An arginine on a helix, with a leucine beside it, marks one side of this site on threonylcarbamoyl-AMP synthase, a bacterial enzyme. The binder is a 65-residue miniprotein. All structures and binding effects here are computed, not measured.

Target: MISRHTLRRATGVLAAGGVIAYPTEGVFGLGCLPGNAAAVQRILEMKNRNSNLGFILVASSIDQLLPYIGQLGDKPLARLLAREKLPVTWVVAASAEAPRWITGDRDTIAVRISRHPIVRALCEAADSALVSTSANISGRPPASSRLAVQRMFGGLVDMITPGETGGLGGPTELRDADTGKLLRAGPKK

Starting binder: MEFTEDERHLIEDAREWKKEGGNLDDFNVNAYLDAADLRALLKRHAGLDSSSPADVIDFLKRLLA

A model of the two together, with the target as the first chain:
């Protein structure tokens, strides 16, 4: 659903330190390259979000996450790689080199290997994991369409990609990869 | 008129924005097309050598009138 031309434009925006809005499994997300502190700061300001909460990284493969995650034991690694029926975001040990603007106040990092075709195409074209946070101003419901993004963030984002959310109906559940413990519930079903 | 896929997305979303009561002057066309793409659109369909978002908005107003 996303053309080579649009992917090239998206990667150009990302490389220039821009912020994109793109569909994910459940909602539209705001994203940027994880190493770009200024872009992350823009996202925090757009959302009125507390910087100590950190961000999720989405990727198309574990290789894209390796710079940001610490050494994982067998269980957390297997969980991160598992093909769950519903998408899960895993909290894993952060690498010492993980940017503080991604981890926030924690020694952990929230990551997902996404199966959403637009997310995968973006990560593959950028050859990188991407920051992912729901496209909402703090306290409001997240955007579920391009028009909702345009209403909330149209003057603030550098690009809105085509595509639709994956139908999850909300943000993914969040789990501790070492214990399997539920940290944040996903949508019912 | 023949539009690229990205131009069709711009037009579709601009149409829905207008139907829902949005002011096209507030619509961010650069979220959909970069400067080169805006110029190509206007050159093909309006005979205008411009990448101005305002000129694209004027084109959309005529197209969606």
């Amino acid at each position: 659903m996303i053309s080579r031309h649009t992917l090239r434009r998206a990667t150009g925006v990302l490389a220039a330190g821009g912020v994109i809005a793109y569909p994910t499994e459940g909602v539209f997300g705001l994203g940027c390259l994880p190493g770009n502190a200024a872009a992350v700061q823009r996202i925090l300001e757009m959302k009125n979000r507390n910087s100590n909460l950190g961000f999720i990284l989405v990727a198309s493969s574990i290789d894209q996450l390796l710079p940001y995650i610490g050494q994982l034991g067998d269980k957390p690694l297997a969980r991160l790689l598992a093909r769950e029926k519903l998408p899960v975001t895993w909290v894993v040990a952060a690498s010492a080199e993980a940017p503080r603007w991604i981890t926030g106040d924690r020694d952990t990092i929230a990551v997902r290997i996404s199966r959403h075709p637009i997310v995968r195409a973006l990560c593959e074209a950028a050859d990188s994991a991407l920051v992912s946070t729901s496209a909402n101003i703090s306290g409001r419901p997240p955007a579920s369409s391009r028009l909702a993004v345009q209403r909330m963030f149209g003057g603030l984002v550098d690009m809105i990609t085509p595509g639709e959310t994956g139908g999850l109906g909300g943000p993914t559940e969040l789990r501790d990869a070492d214990t399997g413990k539920l940290l944040r519930a996903g949508p019912k079903k | 008129m023949e539009f690229t896929e990205d131009e069709r997305h711009l037009i579709e979303d601009a149409r829905e924005w207008k139907k829902e009561g949005g002011n096209l002057d507030d619509f961010n066309v650069n979220a959909y097309l970069d400067a080169a793409d805006l110029r190509a659109l206007l050159k093909r369909h309006a005979g205008l050598d411009s990448s101005s978002p305002a000129d694209v908005i004027d084109f959309l107003k005529r197209l969606l009138a």

Each step makes one swap in the current lead, the best binder so far, and is judged against it.

Problem 1. Binder D13, in the first helix, rests against target R146 and forms a salt bridge with it. Does the D13Y variant hold the target more tightly?

Solution. Seemingly not; its predicted grip loosens sharply. No reliable pose emerges, so the ring's contacts are unknown, though it may be too bulky here. D13 stays.

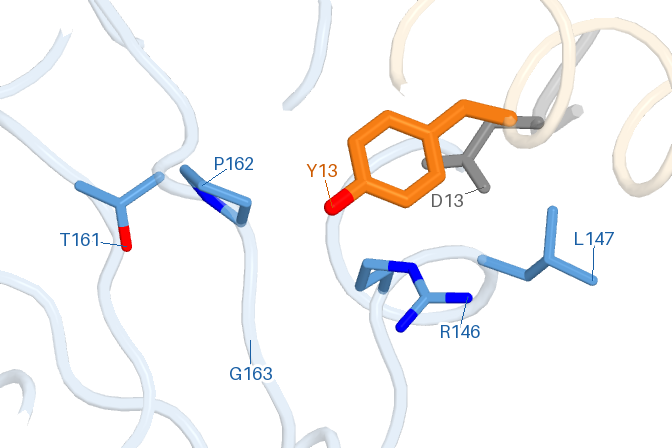
D13Y, with the old side chain gray, the new one orange, and target residues, including R146, L147 and P162, blue. The close-ups each come from a single predicted structure, whose polar contacts are dashed; the text goes by what most predictions agree on, which may be fewer bonds.

Problem 2. In a binder loop, the backbone of N30 hydrogen-bonds to target R9. Would N30S bind any differently?

Solution. Yes, more strongly, by prediction, and it becomes the current lead. Serine only grazes target R9 and D158, which does not explain the gain.

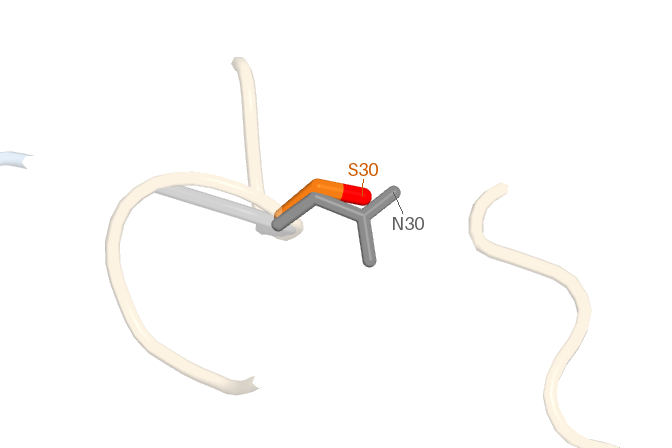
N30S, with no target residue close enough to draw.

Problem 3. Rate S30Y, which puts an aromatic ring where that serine grazes target R9 and D158.

Solution. Harmful, most likely: predicted binding weakens, so S30 stays. Tyrosine makes the same faint contacts, while neighbouring binder A31 loses its packing against target M159. Perhaps the ring disturbs the loop.

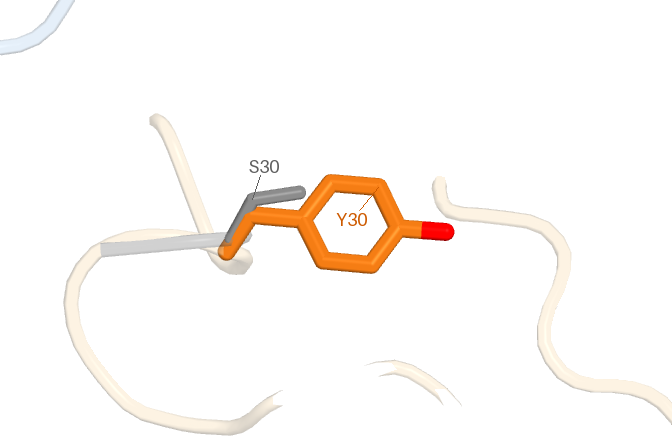
S30Y, with no target residue within drawing range.

Problem 4. Binder Y32, in the same loop, hydrogen-bonds through its backbone to target R9. Does Y32E hold on more tightly?

Solution. Seemingly not; its modelled grip is far looser. Glutamate bridges to target R146, touches P162 and makes a backbone hydrogen bond to S3. The R9 bond goes, as does binder A31's contact with target M159, suggesting a displaced loop. Y32 stays.

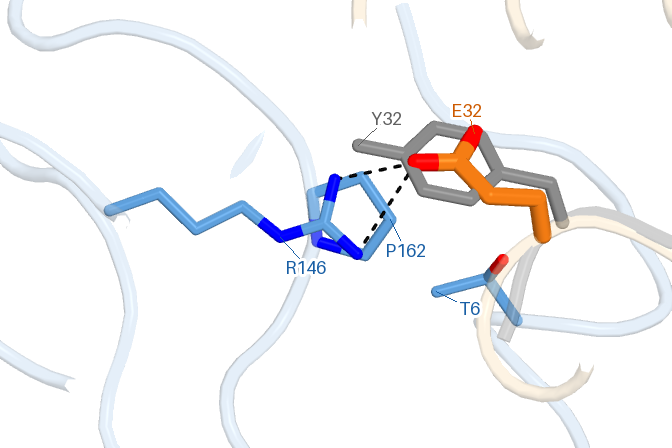
Y32E near target T6, R146 and P162, with the old binder laid onto the new pose.

Problem 5. D13E keeps the charge that pairs with target R146 and lengthens the side chain by one carbon. Would binding differ?

Solution. Yes, it is predicted to be much weaker, and no dependable pose is found. Charge alone seems insufficient; as with tyrosine, the longer side chain may not fit. The swap is dropped.

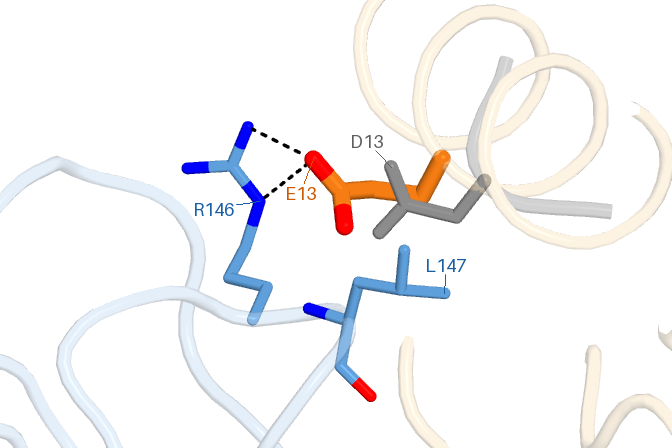
D13E beside target R146 and L147.

Problem 6. Binder loop residue D34 lies against target R9. How does D34T rate?

Solution. Very harmful, the prediction says. Threonine still lies against R9, and binder H9 gains contact with target P162. The contacts offer no clear cause, though removing a negative charge near arginine may matter. D34 stays.

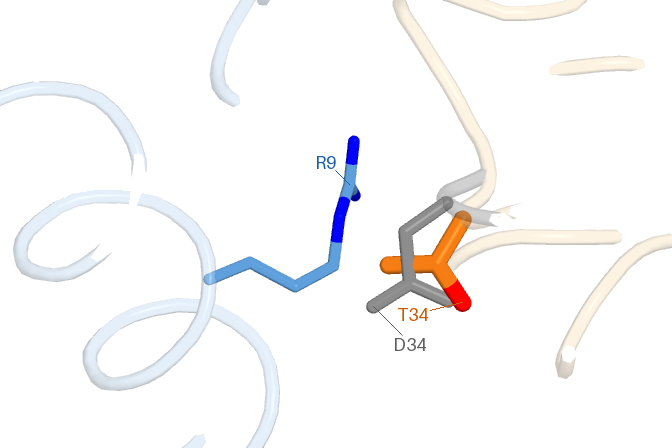
D34T beside target R9.

Problem 7. Binder H9, in the first helix, only brushes target R146 and P162 in the current lead. Does H9P tighten the hold?

Solution. Seemingly yes; predicted binding improves, making this the current lead. Proline brushes the same residues, and binder D6 gains a hydrogen bond to target S3. Proline restricts the backbone and is often tolerated near a helix's start, so it may help position D6.

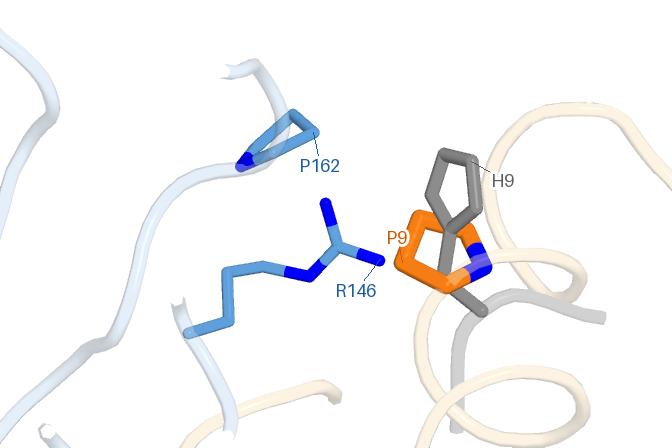
H9P near target R146 and P162.

Problem 8. Binder D6, in a loop, now hydrogen-bonds to target S3 and T6. Would D6N change binding?

Solution. Yes, it is expected to weaken, so D6 stays. Asparagine keeps both bonds, but a neutral amide may be a poorer partner for them than a charged carboxylate.

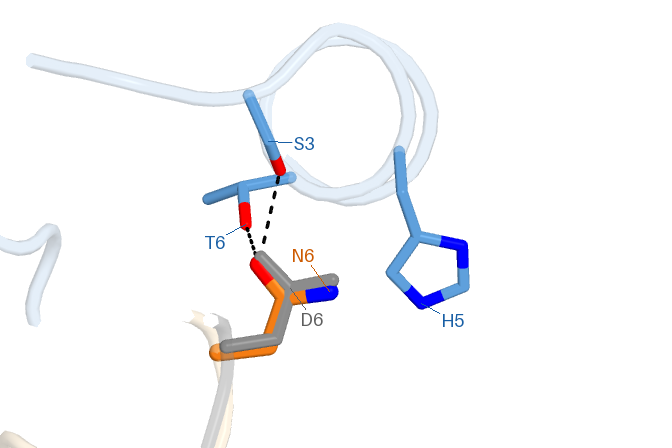
D6N with target S3, H5 and T6.

Problem 9. Binder loop residue A31 sits against target I160, their backbones hydrogen-bonded. Rate A31W.

Solution. Most likely very harmful to predicted binding. Tryptophan keeps that bond, contacts target V149, Q150, G154, V157 and I160, and hydrogen-bonds to V157's backbone. However, binder N28 loses both its bond and its packing with target G154, so the large ring probably displaces it. A31 stays.

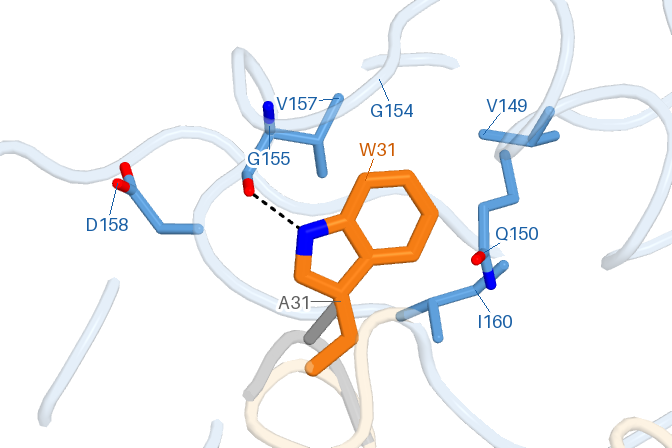
A31W among target V149, Q150, G154, V157 and I160.

Problem 10. D13T replaces the aspartate paired with target R146 by a short, neutral side chain. Does this variant hold more tightly?

Solution. Seemingly not; its computed grip stays similar, and the current lead stands. Threonine touches and hydrogen-bonds to R146. Binder E20 gains contact with target L147, and binder Y32 bonds to target Q150, while binder N28's backbone lets go of Q150. Taken with tyrosine and glutamate, this suggests that a short polar side chain matters more than charge.

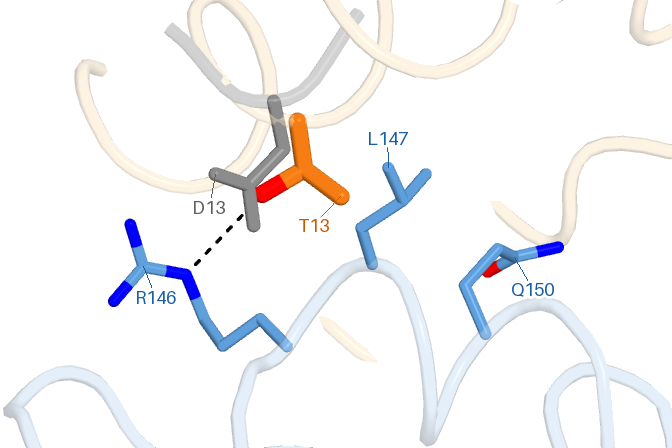
D13T with target R146, L147 and Q150.

Problem 11. Binder E12, in the first helix, also forms a salt bridge with target R146. Would reversing its charge with E12K alter binding?

Solution. No, predicted binding is essentially unchanged, and E12 stays. Lysine puts a positive charge near R146, yet its flexibility may limit the repulsion. This bridge appears dispensable.

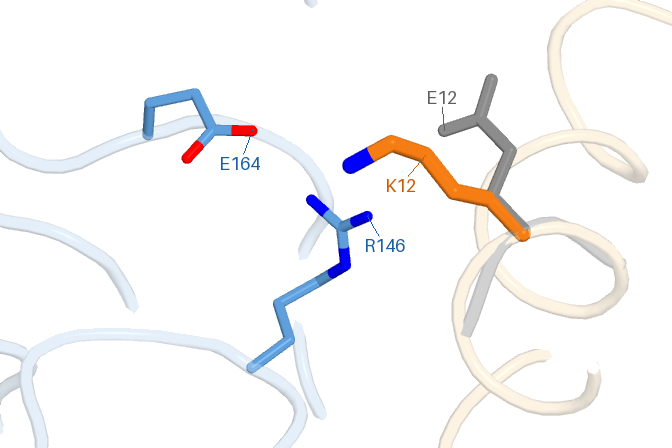
E12K near target R146 and E164.

Problem 12. In the current lead, binder S30 hydrogen-bonds through its backbone to target R9. Rate S30E.

Solution. Neutral, most likely, by prediction. Glutamate keeps the bond, which needs no particular side chain and may explain the tolerance. S30 is retained.

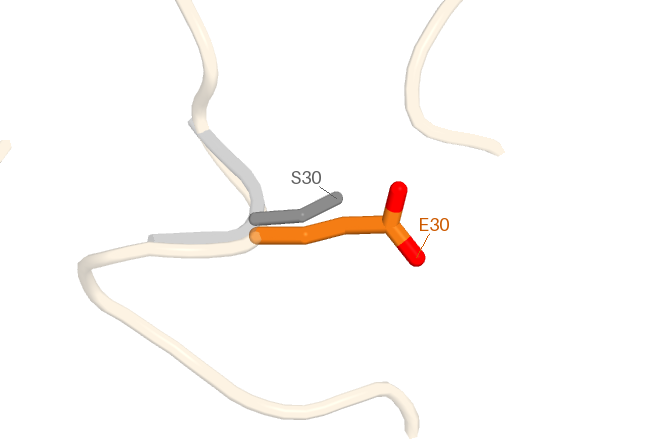
S30E, with no target residue near enough to show.

Problem 13. Binder P9 lightly touches target R146 and P162. Does the P9D variant grip more firmly?

Solution. Seemingly not; the modelled hold is far weaker. Aspartate bridges to R146, and binder Y32 also gains contact there, but binder E12 loses its bridge and D13 its packing with that arginine. Binder D6's bond to target S3 goes too. The new acid may compete for R146, while proline's backbone restraint is lost. P9 stays.

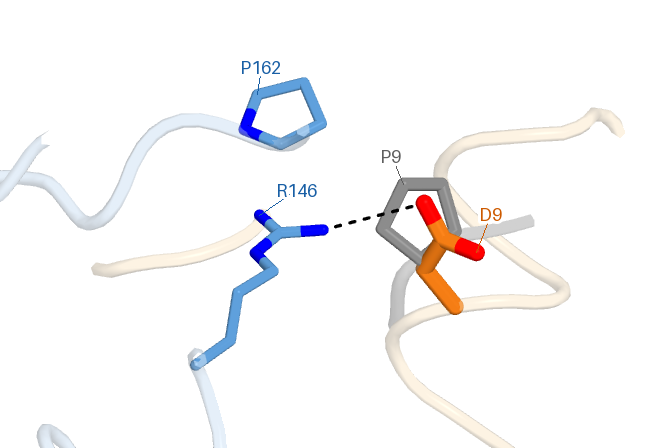
P9D beside target R146 and P162.

Problem 14. Binder loop residue N28 touches target G154 and hydrogen-bonds to its backbone, while its own backbone bonds to target Q150. Would N28E bind differently?

Solution. Yes, far more weakly, as computed. The binder adopts another pose, with glutamate bridging to target R9. Glutamate lacks asparagine's side-chain hydrogen-bond donor, which may have helped seat the loop. N28 stays.

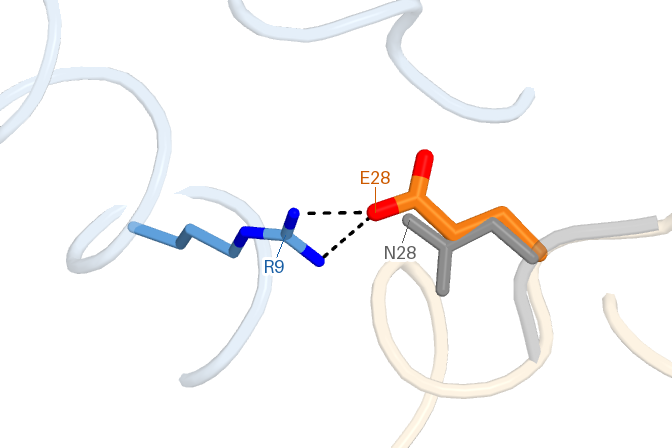
N28E and target R9, with the old binder superimposed on the new pose.

Problem 15. Binder E20, in the first helix, makes a salt bridge with target R151. How does E20L rate?

Solution. Probably neutral: predicted binding is about the same. Leucine gives up the bridge and merely skims target L147, suggesting that the charge pair adds little. The current lead stands.

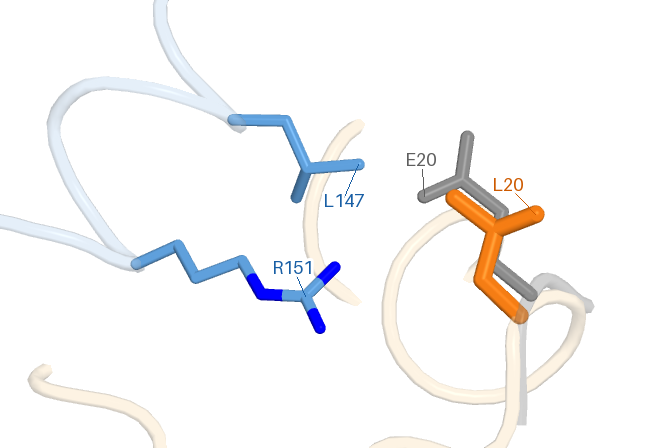
E20L near target L147 and R151.

Problem 16. A31P puts proline where the binder's alanine touches target I160 and shares a backbone hydrogen bond with it. Does this variant hold more tightly?

Solution. Seemingly yes; its predicted grip strengthens, and it becomes the current lead. Proline keeps the bond and nestles against target G154, M159 and I160. Binder N28 still touches G154 but trades its hydrogen bond there for another to target Q150. The compact ring plausibly adds packing and stiffens the loop without tryptophan's crowding.

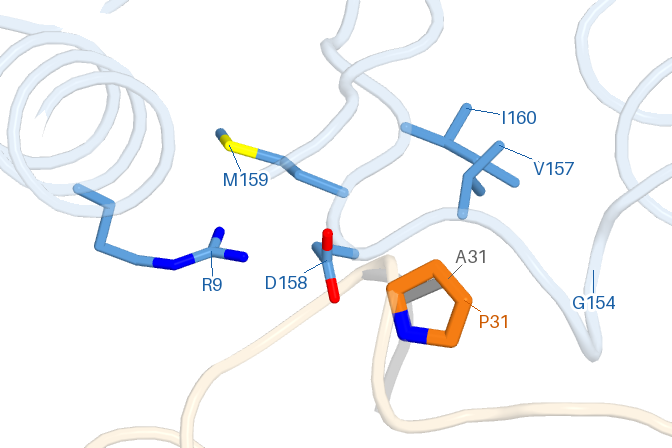
A31P with target residues including G154, M159 and I160.

The best design overall carries H9P, N30S and A31P, and is predicted to bind far better than the starting binder, with a confidently modelled interface.

Final binder: MEFTEDERPLIEDAREWKKEGGNLDDFNVSPYLDAADLRALLKRHAGLDSSSPADVIDFLKRLLA

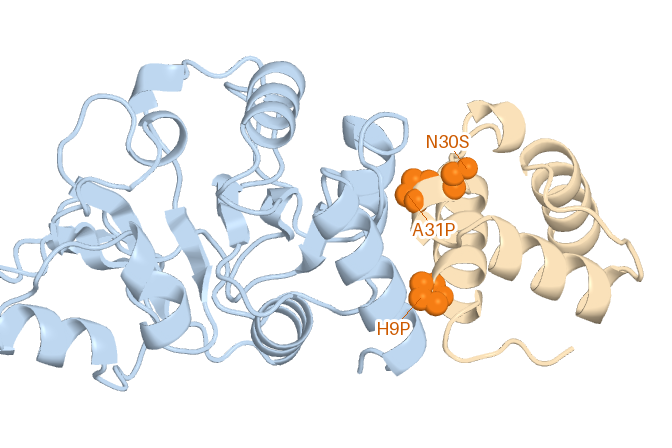
The final complex, with the target pale blue, the binder pale orange and the changed side chains as orange spheres.

Along the binder's first helix, the predictions favor proline at 9 and a short polar residue, aspartate or threonine, at 13, both facing target R146. Binder E16 and W17 cover target L147, though neither is tested. The salt bridges from binder positions 12 and 20 each seem optional.

In the binder's loops, they favor aspartate at 6 for target S3 and T6, asparagine at 28 for Q150 and G154, proline at 31 against M159 and I160, and tyrosine at 32 and aspartate at 34 beside R9. Position 30 accepts serine or glutamate.

They disfavor longer side chains at binder position 13, large aromatics at 30 or 31, and new acids at 9, 28 or 32. Each of those acids finds a target arginine, but apparently at the expense of contacts that seat the binder.